A binder for this site faces a chemical problem: a cluster of aspartates lies beside aromatic and aliphatic side chains, and covering the oily surface risks stripping water from the charges. The target is a nucleotidyltransferase family protein from an unclassified Flavobacterium, possibly a single domain of it, and the binder is a nanobody, numbered sequentially along its chain. Every structure and effect described here is computed, and none is measured.

Target: MSSFGLSSNYITKINSVFHQYFNIDEVIIFGSRAKGNYRDNSDIDLAIKGKLIDLSTLQQIENKLEELYIPNFIDLIIFDKIENPHLVNHINRVGKQFYKKGKSY

Starting nanobody: DVQLVESGGGSVQAGGSLRLSCAASGKTFSIYSMGWFRQAPGKEREGVAAGNTRDGTTYYADSVKGRFTVSLDNAENTVYLQMNSLKPEDTALYYCAAAVEPGGSRLKPYRVAYWGQGTQVTVSS

The predicted pose of the binder on its target:
């Protein structure tokens, strides 16, 4: 029942935060959890796709995620603001959909 | 563009200390975090320690906690690694690394935008 080595409860909690932001179109998981070589304590690496998402909004989302009592570190980035092409290539190569606007969770 | 130049590597007996430094030049204003990776022969490159240039938060691999200290000098765009109580298992090529995206105090290889050429650390038993 888990995806990416995370309980469905954790995934539901995380996605409930993203659902609060209508300008988030999609969130992509990348890194070890997307590749399948994670450990239980591995980070949750997420890239947010959407329109007009700024760093202030990112910080609000980070604060809300910290309040979920999920022990893993959740590392957020805004996909359209990535300057490092190696990071973009990694996300495009291994990334998997974690959240999509309008889908059931 | 950013260039990273490491120094301070060398040979030391177990229990000894070394201090690595890495100076960044070029577009250093874009750097959100700096840190250190290491790679022993036949092993994957692993993160050792890193610091966030904005808020000063640090991260350490479990294998080096309590023995290594990372510090940042933002005025000189330099990161240091103080390595105490060195063990033969610490023998590796040590790479300076820099990331340019927010949230990068926990460096992963795929977050690294710029690598140094590496400086060798050898710890003899």
């Amino acid at each position: 029942m888990s995806s990416f080595g995370l309980s469905s409860n954790y995934i539901t909690k995380i996605n409930s935060v993203f659902h609060q932001y209508f300008n988030i179109d999609e969130v992509i998981i990348f890194g070890s959890r997307a590749k399948g070589n994670y450990r239980d304590n591995s980070d949750i690496d997420l890239a947010i796709k959407g329109k007009l998402i700024d760093l202030s909004t990112l910080q609000q989302i980070e604060n809300k995620l910290e309040e979920l009592y999920i022990p893993n570190f959740i590392d957020l980035i805004i996909f359209d603001k990535i300057e490092n092409p190696h990071l973009v290539n990694h996300i495009n190569r291994v990334g998997k959909q974690f959240y999509k606007k309008g889908k059931s969770y | 563009d950013v260039q990273l130049v490491e120094s301070g590597g060398g040979s030391v007996q177990a229990g000894g200390s070394l201090r690595l430094s890495c100076a960044a030049s070029g577009k250093t204003f874009s750097i959100y975090s700096m840190g250190w990776f290491r790679q022993a022969p036949g092993k994957e490159r692993e993160g050792v320690a890193a610091g966030n240039t904005r808020d000063g938060t640090t991260y350490y691999a479990d294998s080096v906690k309590g023995r290594f200290t990372v510090s940042l000098d933002n005025a000189e765009n330099t990161v240091y690694l103080q390595m105490n109580s060195l063990k033969p298992e610490d023998t590796a090529l040590y790479y300076c690394a820099a990331a340019v995206e927010p949230g990068g105090s926990r460096l992963k290889p795929y977050r690294v935008a710029y690598w140094g050429q590496g400086t060798q650390v050898t710890v003899s038993s």

The starting design, the first reference, engages the target through CDR3. Its R106, K108 and R111 pair with target aspartates, Y110 lies against the target's F30, G31, L87 and H90, and E101, V112 and A113 meet the loop around the target's N84.

The first variant combines L107->G and R111->P. L107 has no steady contact, while R111 forms a salt bridge with the target's D75. Predicted affinity is far lower, and no reliable pose emerges. Lost charge pairing or altered loop geometry could be responsible, since glycine loosens a backbone and proline constrains it.

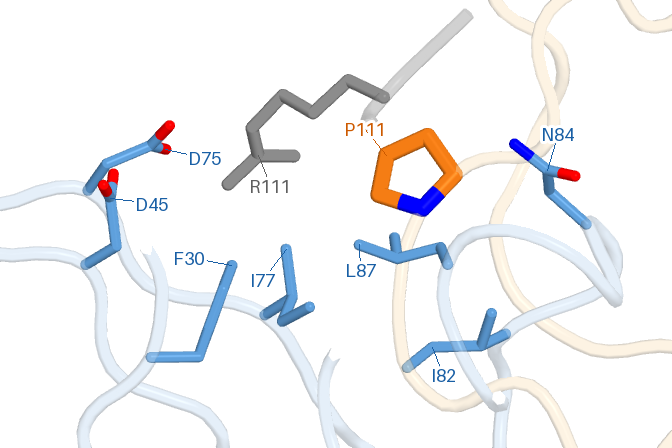
R111->P overlaid on the reference pose near target F30, D45 and D75, with the old side chain gray, the new one orange and target residues blue. Throughout, dashed lines are the polar contacts of just the one model drawn; only those that persist from model to model count as bonds in the text.

V100->I and P102->R change residues that only graze the target, V100 at E83 and N84, and P102 at L55, L76 and I77. The variant comes out ahead in the prediction and becomes the reference. I100 now rests against E83 and N84, while R102 lies along the target's L58 and forms a salt bridge with E62. Longer side chains plausibly close both gaps, although R106 and Y110 each give up some packing.

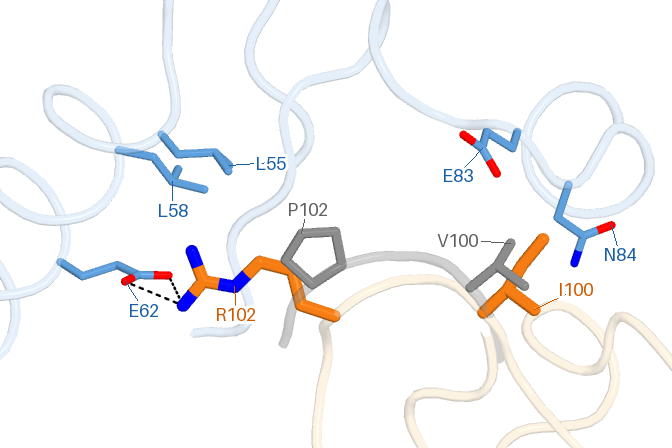
P102->R and V100->I with target L55, L58, E62, E83 and N84.

Next come G104->Y and R111->Y. G104 brushes the target's F73 and D75; R111 touches F30, pairs with D45 and D75, and hydrogen-bonds to N84 through the backbone. This variant is expected to be a stronger binder, and both mutations are carried forward. Y104 only skims D75, but Y111 keeps the backbone bond and lies against both F30 and L87, while R106 regains F73 and Y110 settles onto D45. An aromatic ring may suit this hydrophobic patch better than a charge, though the mutations are not separated here.

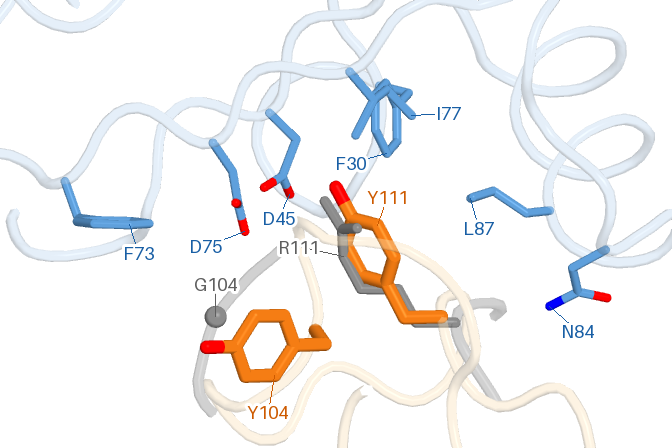
R111->Y and G104->Y with target F30, D45, D75 and L87.

R102->G removes a side chain that now touches the target's L55 and pairs with E62. The mutation is predicted to be very harmful. Glycine makes only glancing contact with D75, suggesting that arginine's reach to the helix carrying E62 matters.

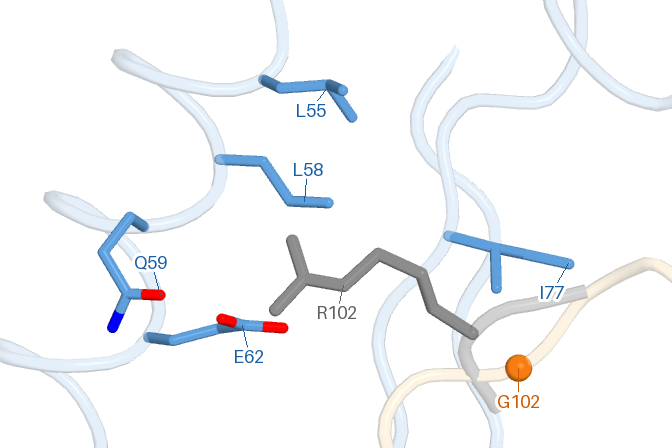
R102->G with target L55, L58 and E62.

In CDR2, R54->G alters a residue with no lasting hold on the target. The change is predicted to be harmless but brings no gain, so R54 stays. Glycine makes no contact either, as fits a position outside the interface.

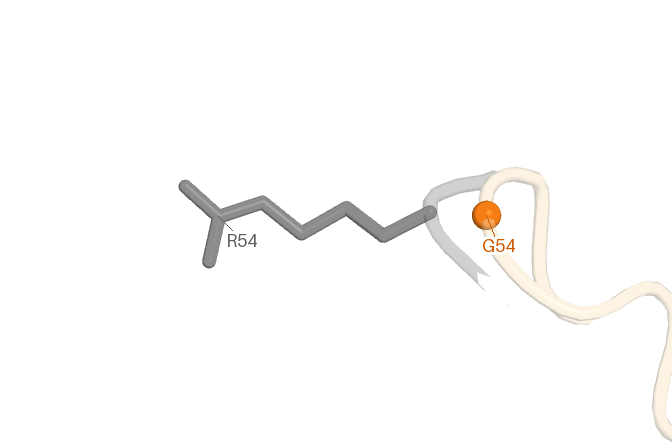
R54->G, with no target residue close enough to draw.

Another variant pairs I100->V with Y110->T. I100 rests on the target's E83 and N84, while Y110 covers F30, G31, D45 and H90 and hydrogen-bonds to D45. It falls far behind in the prediction. V100 keeps the same partners, but T110 retains only F30 and H90, and a new bond from Y111 to D45 does not compensate. The likelier cause is threonine, which is too short to span the same surface.

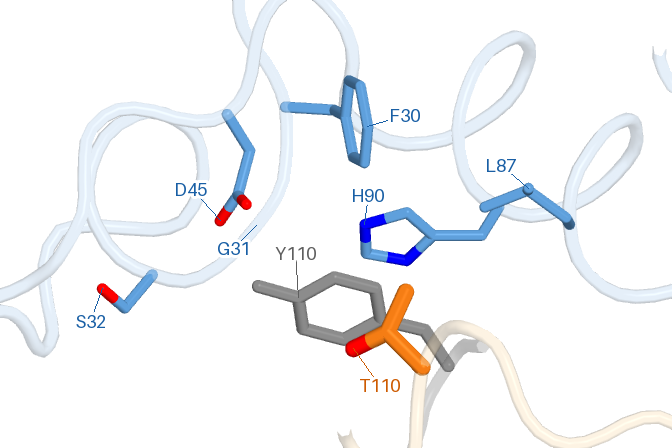
Y110->T with target F30, G31, D45 and H90.

G103->N and Y111->L involve a glycine without steady contacts and the ring lying on the target's F30 and L87. Predicted affinity is lower. N103 finds no partner, and L111 keeps L87 and the backbone bond to N84 but loses F30, while the binder's S105 gains a hydrogen bond to D75. Leucine may cover too little of the patch, though N103 could also contribute.

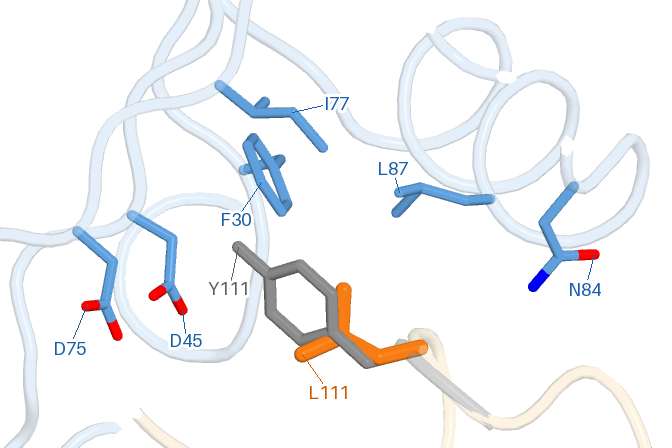
Y111->L with target F30, N84 and L87.

R106->N is tested with Y111->K. R106 lies against the target's D43 and F73 and forms a salt bridge with D43; Y111 covers F30 and L87. The result is expected to be a much weaker binder. N106 keeps just a hydrogen bond to D43, and K111 trades hydrophobic contact for salt bridges to D45 and D75. The binder's K108 loses its own bridge to D45, hinting that the lysines compete, and I100 and Y110 lose some packing.

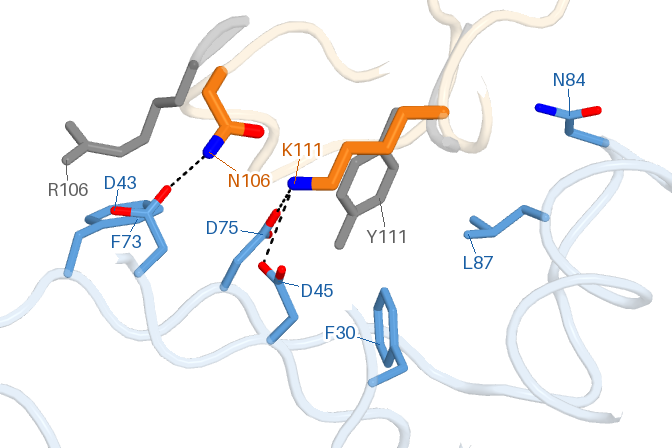
Y111->K and R106->N with target F30, D43, D45, F73 and D75.

Y111->S, made alone, takes the ring away from the target's F30 and L87. Predicted affinity is far lower. The backbone bond to N84 survives, but the pose shifts and Y110 no longer rests on D45. The ring therefore seems to help seat the loop, a job a small polar side chain cannot do.

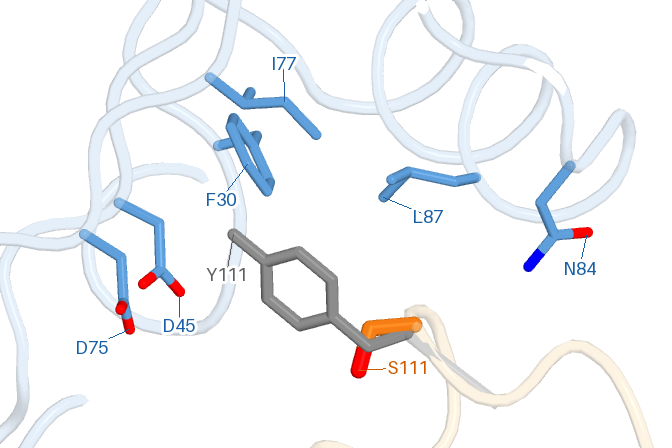
Y111->S with target F30, N84 and L87.

E101->F and K108->D are introduced together. E101 lies against the target's I82 and L87 and hydrogen-bonds to the backbone of E83 and N84; K108 pairs with D43, D45 and D75. The variant comes out far behind in the prediction, without a dependable pose. Phenylalanine cannot make those side-chain hydrogen bonds, and aspartate would face like charges, so either could be the cause.

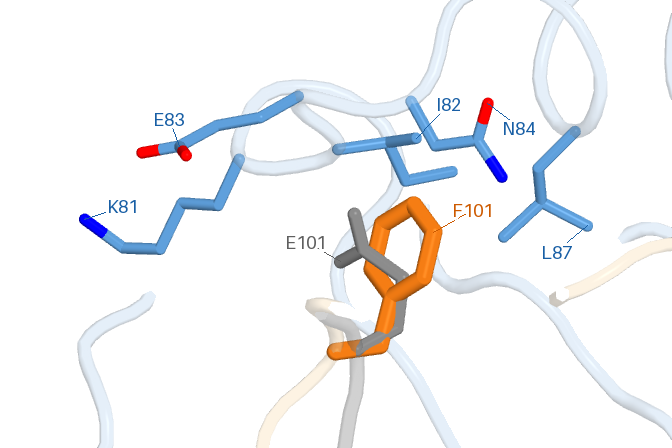
E101->F overlaid on the reference pose, with target I82, E83, N84 and L87.

E101->I with G103->N again replaces the glutamate bonded to the target's E83 and N84, along with a glycine that holds no contact. Together they are predicted to be very harmful. The complex cannot be placed with confidence. Isoleucine offers the target backbone no polar partner, a plausible but unisolated explanation.

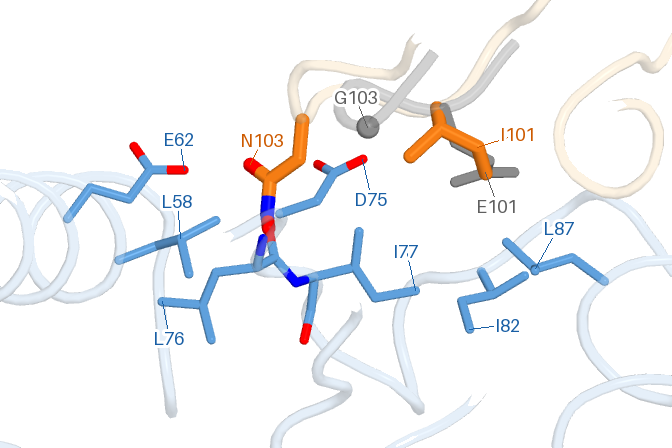
E101->I and G103->N with target L58, E62, I77, I82 and L87.

R106->K and Y111->N change the arginine on the target's D43 and F73 and the tyrosine on F30 and L87. A much weaker binder is expected, and its pose is uncertain. Lysine preserves the charge, so suspicion falls mainly on asparagine, which is small and polar like the serine tried at 111.

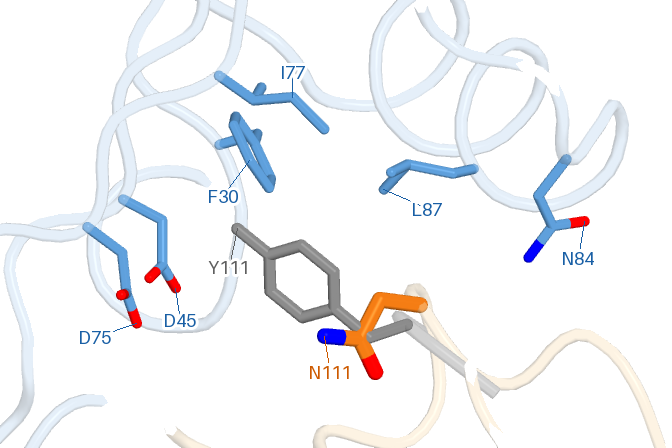
Y111->N with target F30, D45, D75 and L87.

F29->S in CDR1 and P109->D in CDR3 replace residues that have no steady contact with the target. Predicted affinity is higher, and this variant becomes the reference. Neither new residue engages the target, so the contacts do not explain the gain.

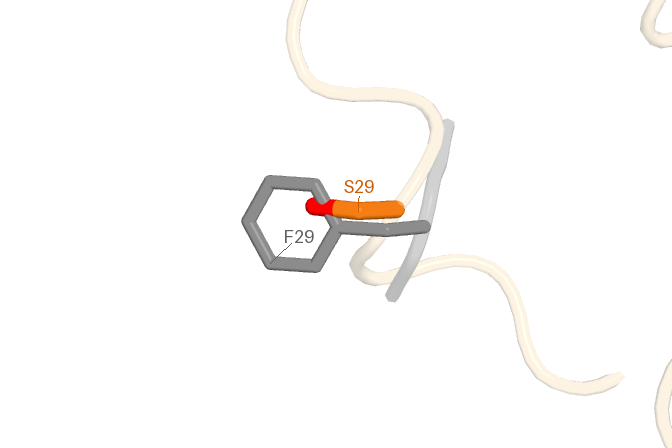
F29->S, with no target residue within drawing range.

Y104->G restores the starting residue at a position where tyrosine now has no stable partner. The mutation is predicted to be helpful and is kept. Glycine also stays clear of the target, while E101 gains packing on the target's N84 and V112 loses its backbone bond there. Added flexibility may let the loop settle, and the result suggests that the earlier paired gain came from Y111.

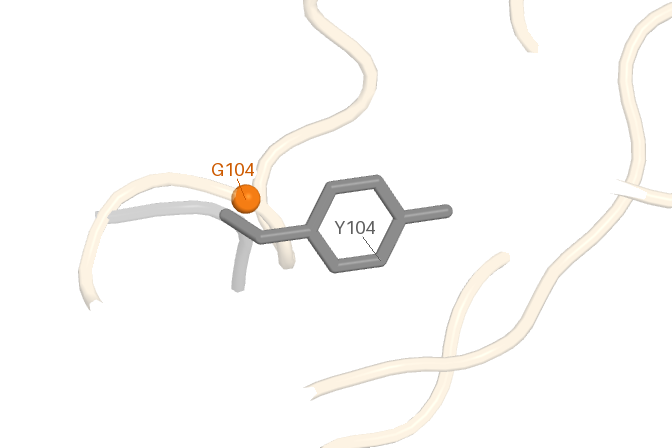
Y104->G, with no target residue near enough to show.

E101->K reverses the charge of a residue that touches the target's I82, N84 and L87 and bonds to the backbone of E83 and N84. It comes out far behind in the prediction, and no trustworthy pose is found. A carboxylate can accept hydrogen bonds from backbone NH groups, whereas lysine's ammonium cannot, which probably accounts for the loss.

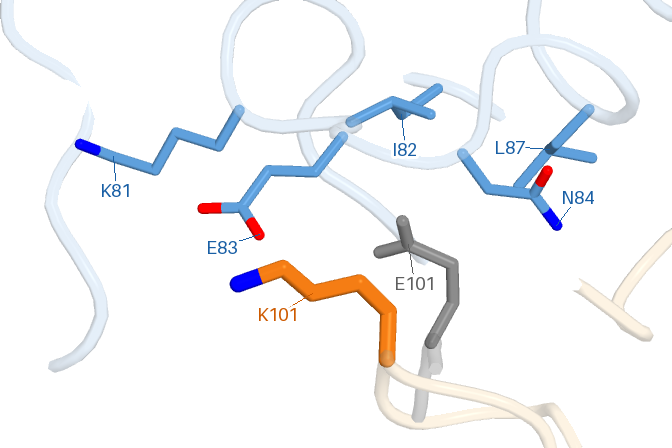
E101->K with target K81, I82, E83, N84 and L87.

Y111->W enlarges the ring that covers the target's F30 and L87 and, in this reference, hydrogen-bonds to D75. Predicted affinity is lower. Tryptophan adds packing on D75 and I77 but lacks the hydrogen bond to D75, and the binder's K108 loses its salt bridges to D45 and D75. The extra bulk appears to disturb the neighboring charge pairs.

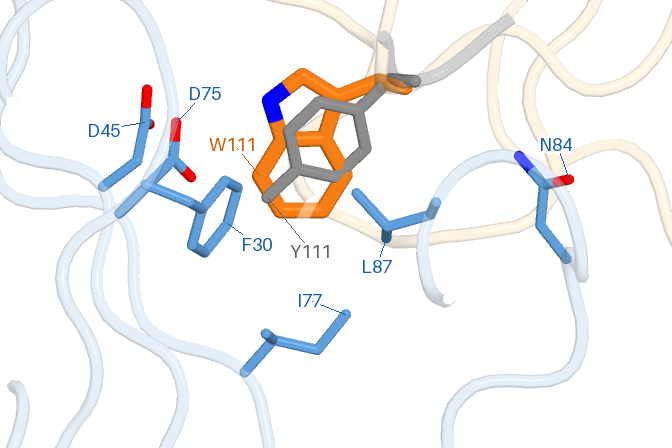
Y111->W with target F30, D45, D75, I77 and L87.

K108->L replaces the lysine paired with the target's D43, D45 and D75. This variant is expected to be a much weaker binder. Leucine merely brushes D43 and D45, which points to a need for positive charge among the clustered carboxylates.

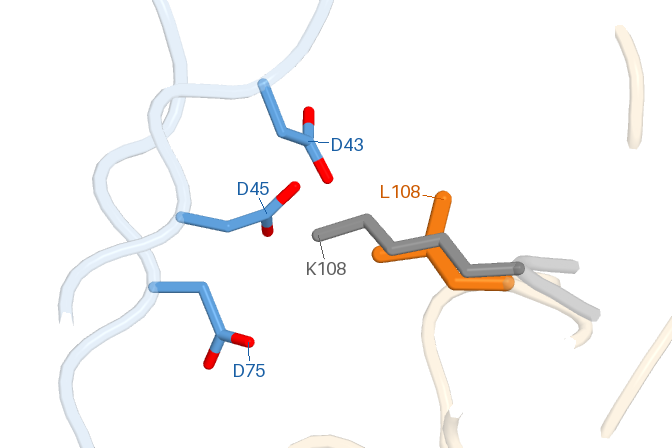
K108->L with target D43, D45 and D75.

I100->S and E101->Y alter adjacent residues, I100 resting on the target's E83 and N84, and E101 bonding to their backbone while touching I82 and L87. The pair is predicted to be very harmful. Y101 keeps the glutamate's contacts, but S100 loses its hold and Y111 loses its backbone bond to N84, despite small gains elsewhere. Lost packing at 100 or lost charge at 101 could each be responsible.

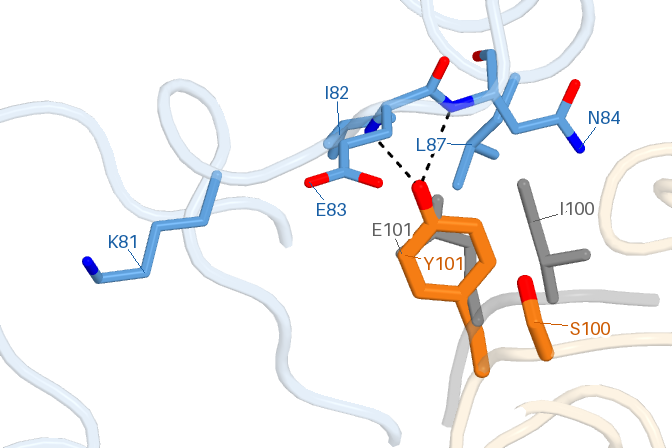
E101->Y and I100->S with target I82, E83, N84 and L87.

The best design is the reference reached with Y104->G. It differs from the start by F29->S, V100->I, P102->R, P109->D and R111->Y, and has a confidently modelled interface and far higher predicted affinity.

Final nanobody: DVQLVESGGGSVQAGGSLRLSCAASGKTSSIYSMGWFRQAPGKEREGVAAGNTRDGTTYYADSVKGRFTVSLDNAENTVYLQMNSLKPEDTALYYCAAAIERGGSRLKDYYVAYWGQGTQVTVSS

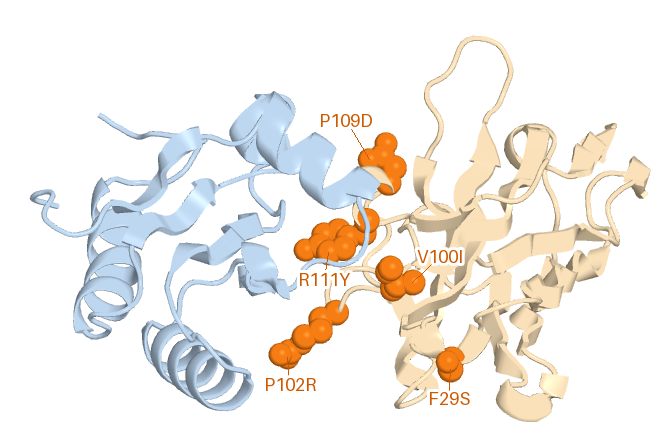
The final complex, with the target pale blue, the binder pale orange and side chains that differ from the start as orange spheres.

The predictions favor a CDR3 that divides the work between charges and rings. Lysine at 108 meets the target's D43, D45 and D75, and arginine at 102 reaches E62. Arginine at 106 pairs with D43, though it is never varied alone. Tyrosines at 110 and 111 cover the target's F30, H90 and L87 while offering hydrogen bonds to the aspartates. At the target's E83 and N84, the preferred partners are glutamate at 101 and, less certainly, isoleucine at 100. Glycine is favored over tyrosine at 104, and S29 with D109 is favored for reasons the contacts leave open. The changes to avoid are removing the positive charge at 102 or 108, replacing E101, shrinking either tyrosine, and enlarging 111 to tryptophan.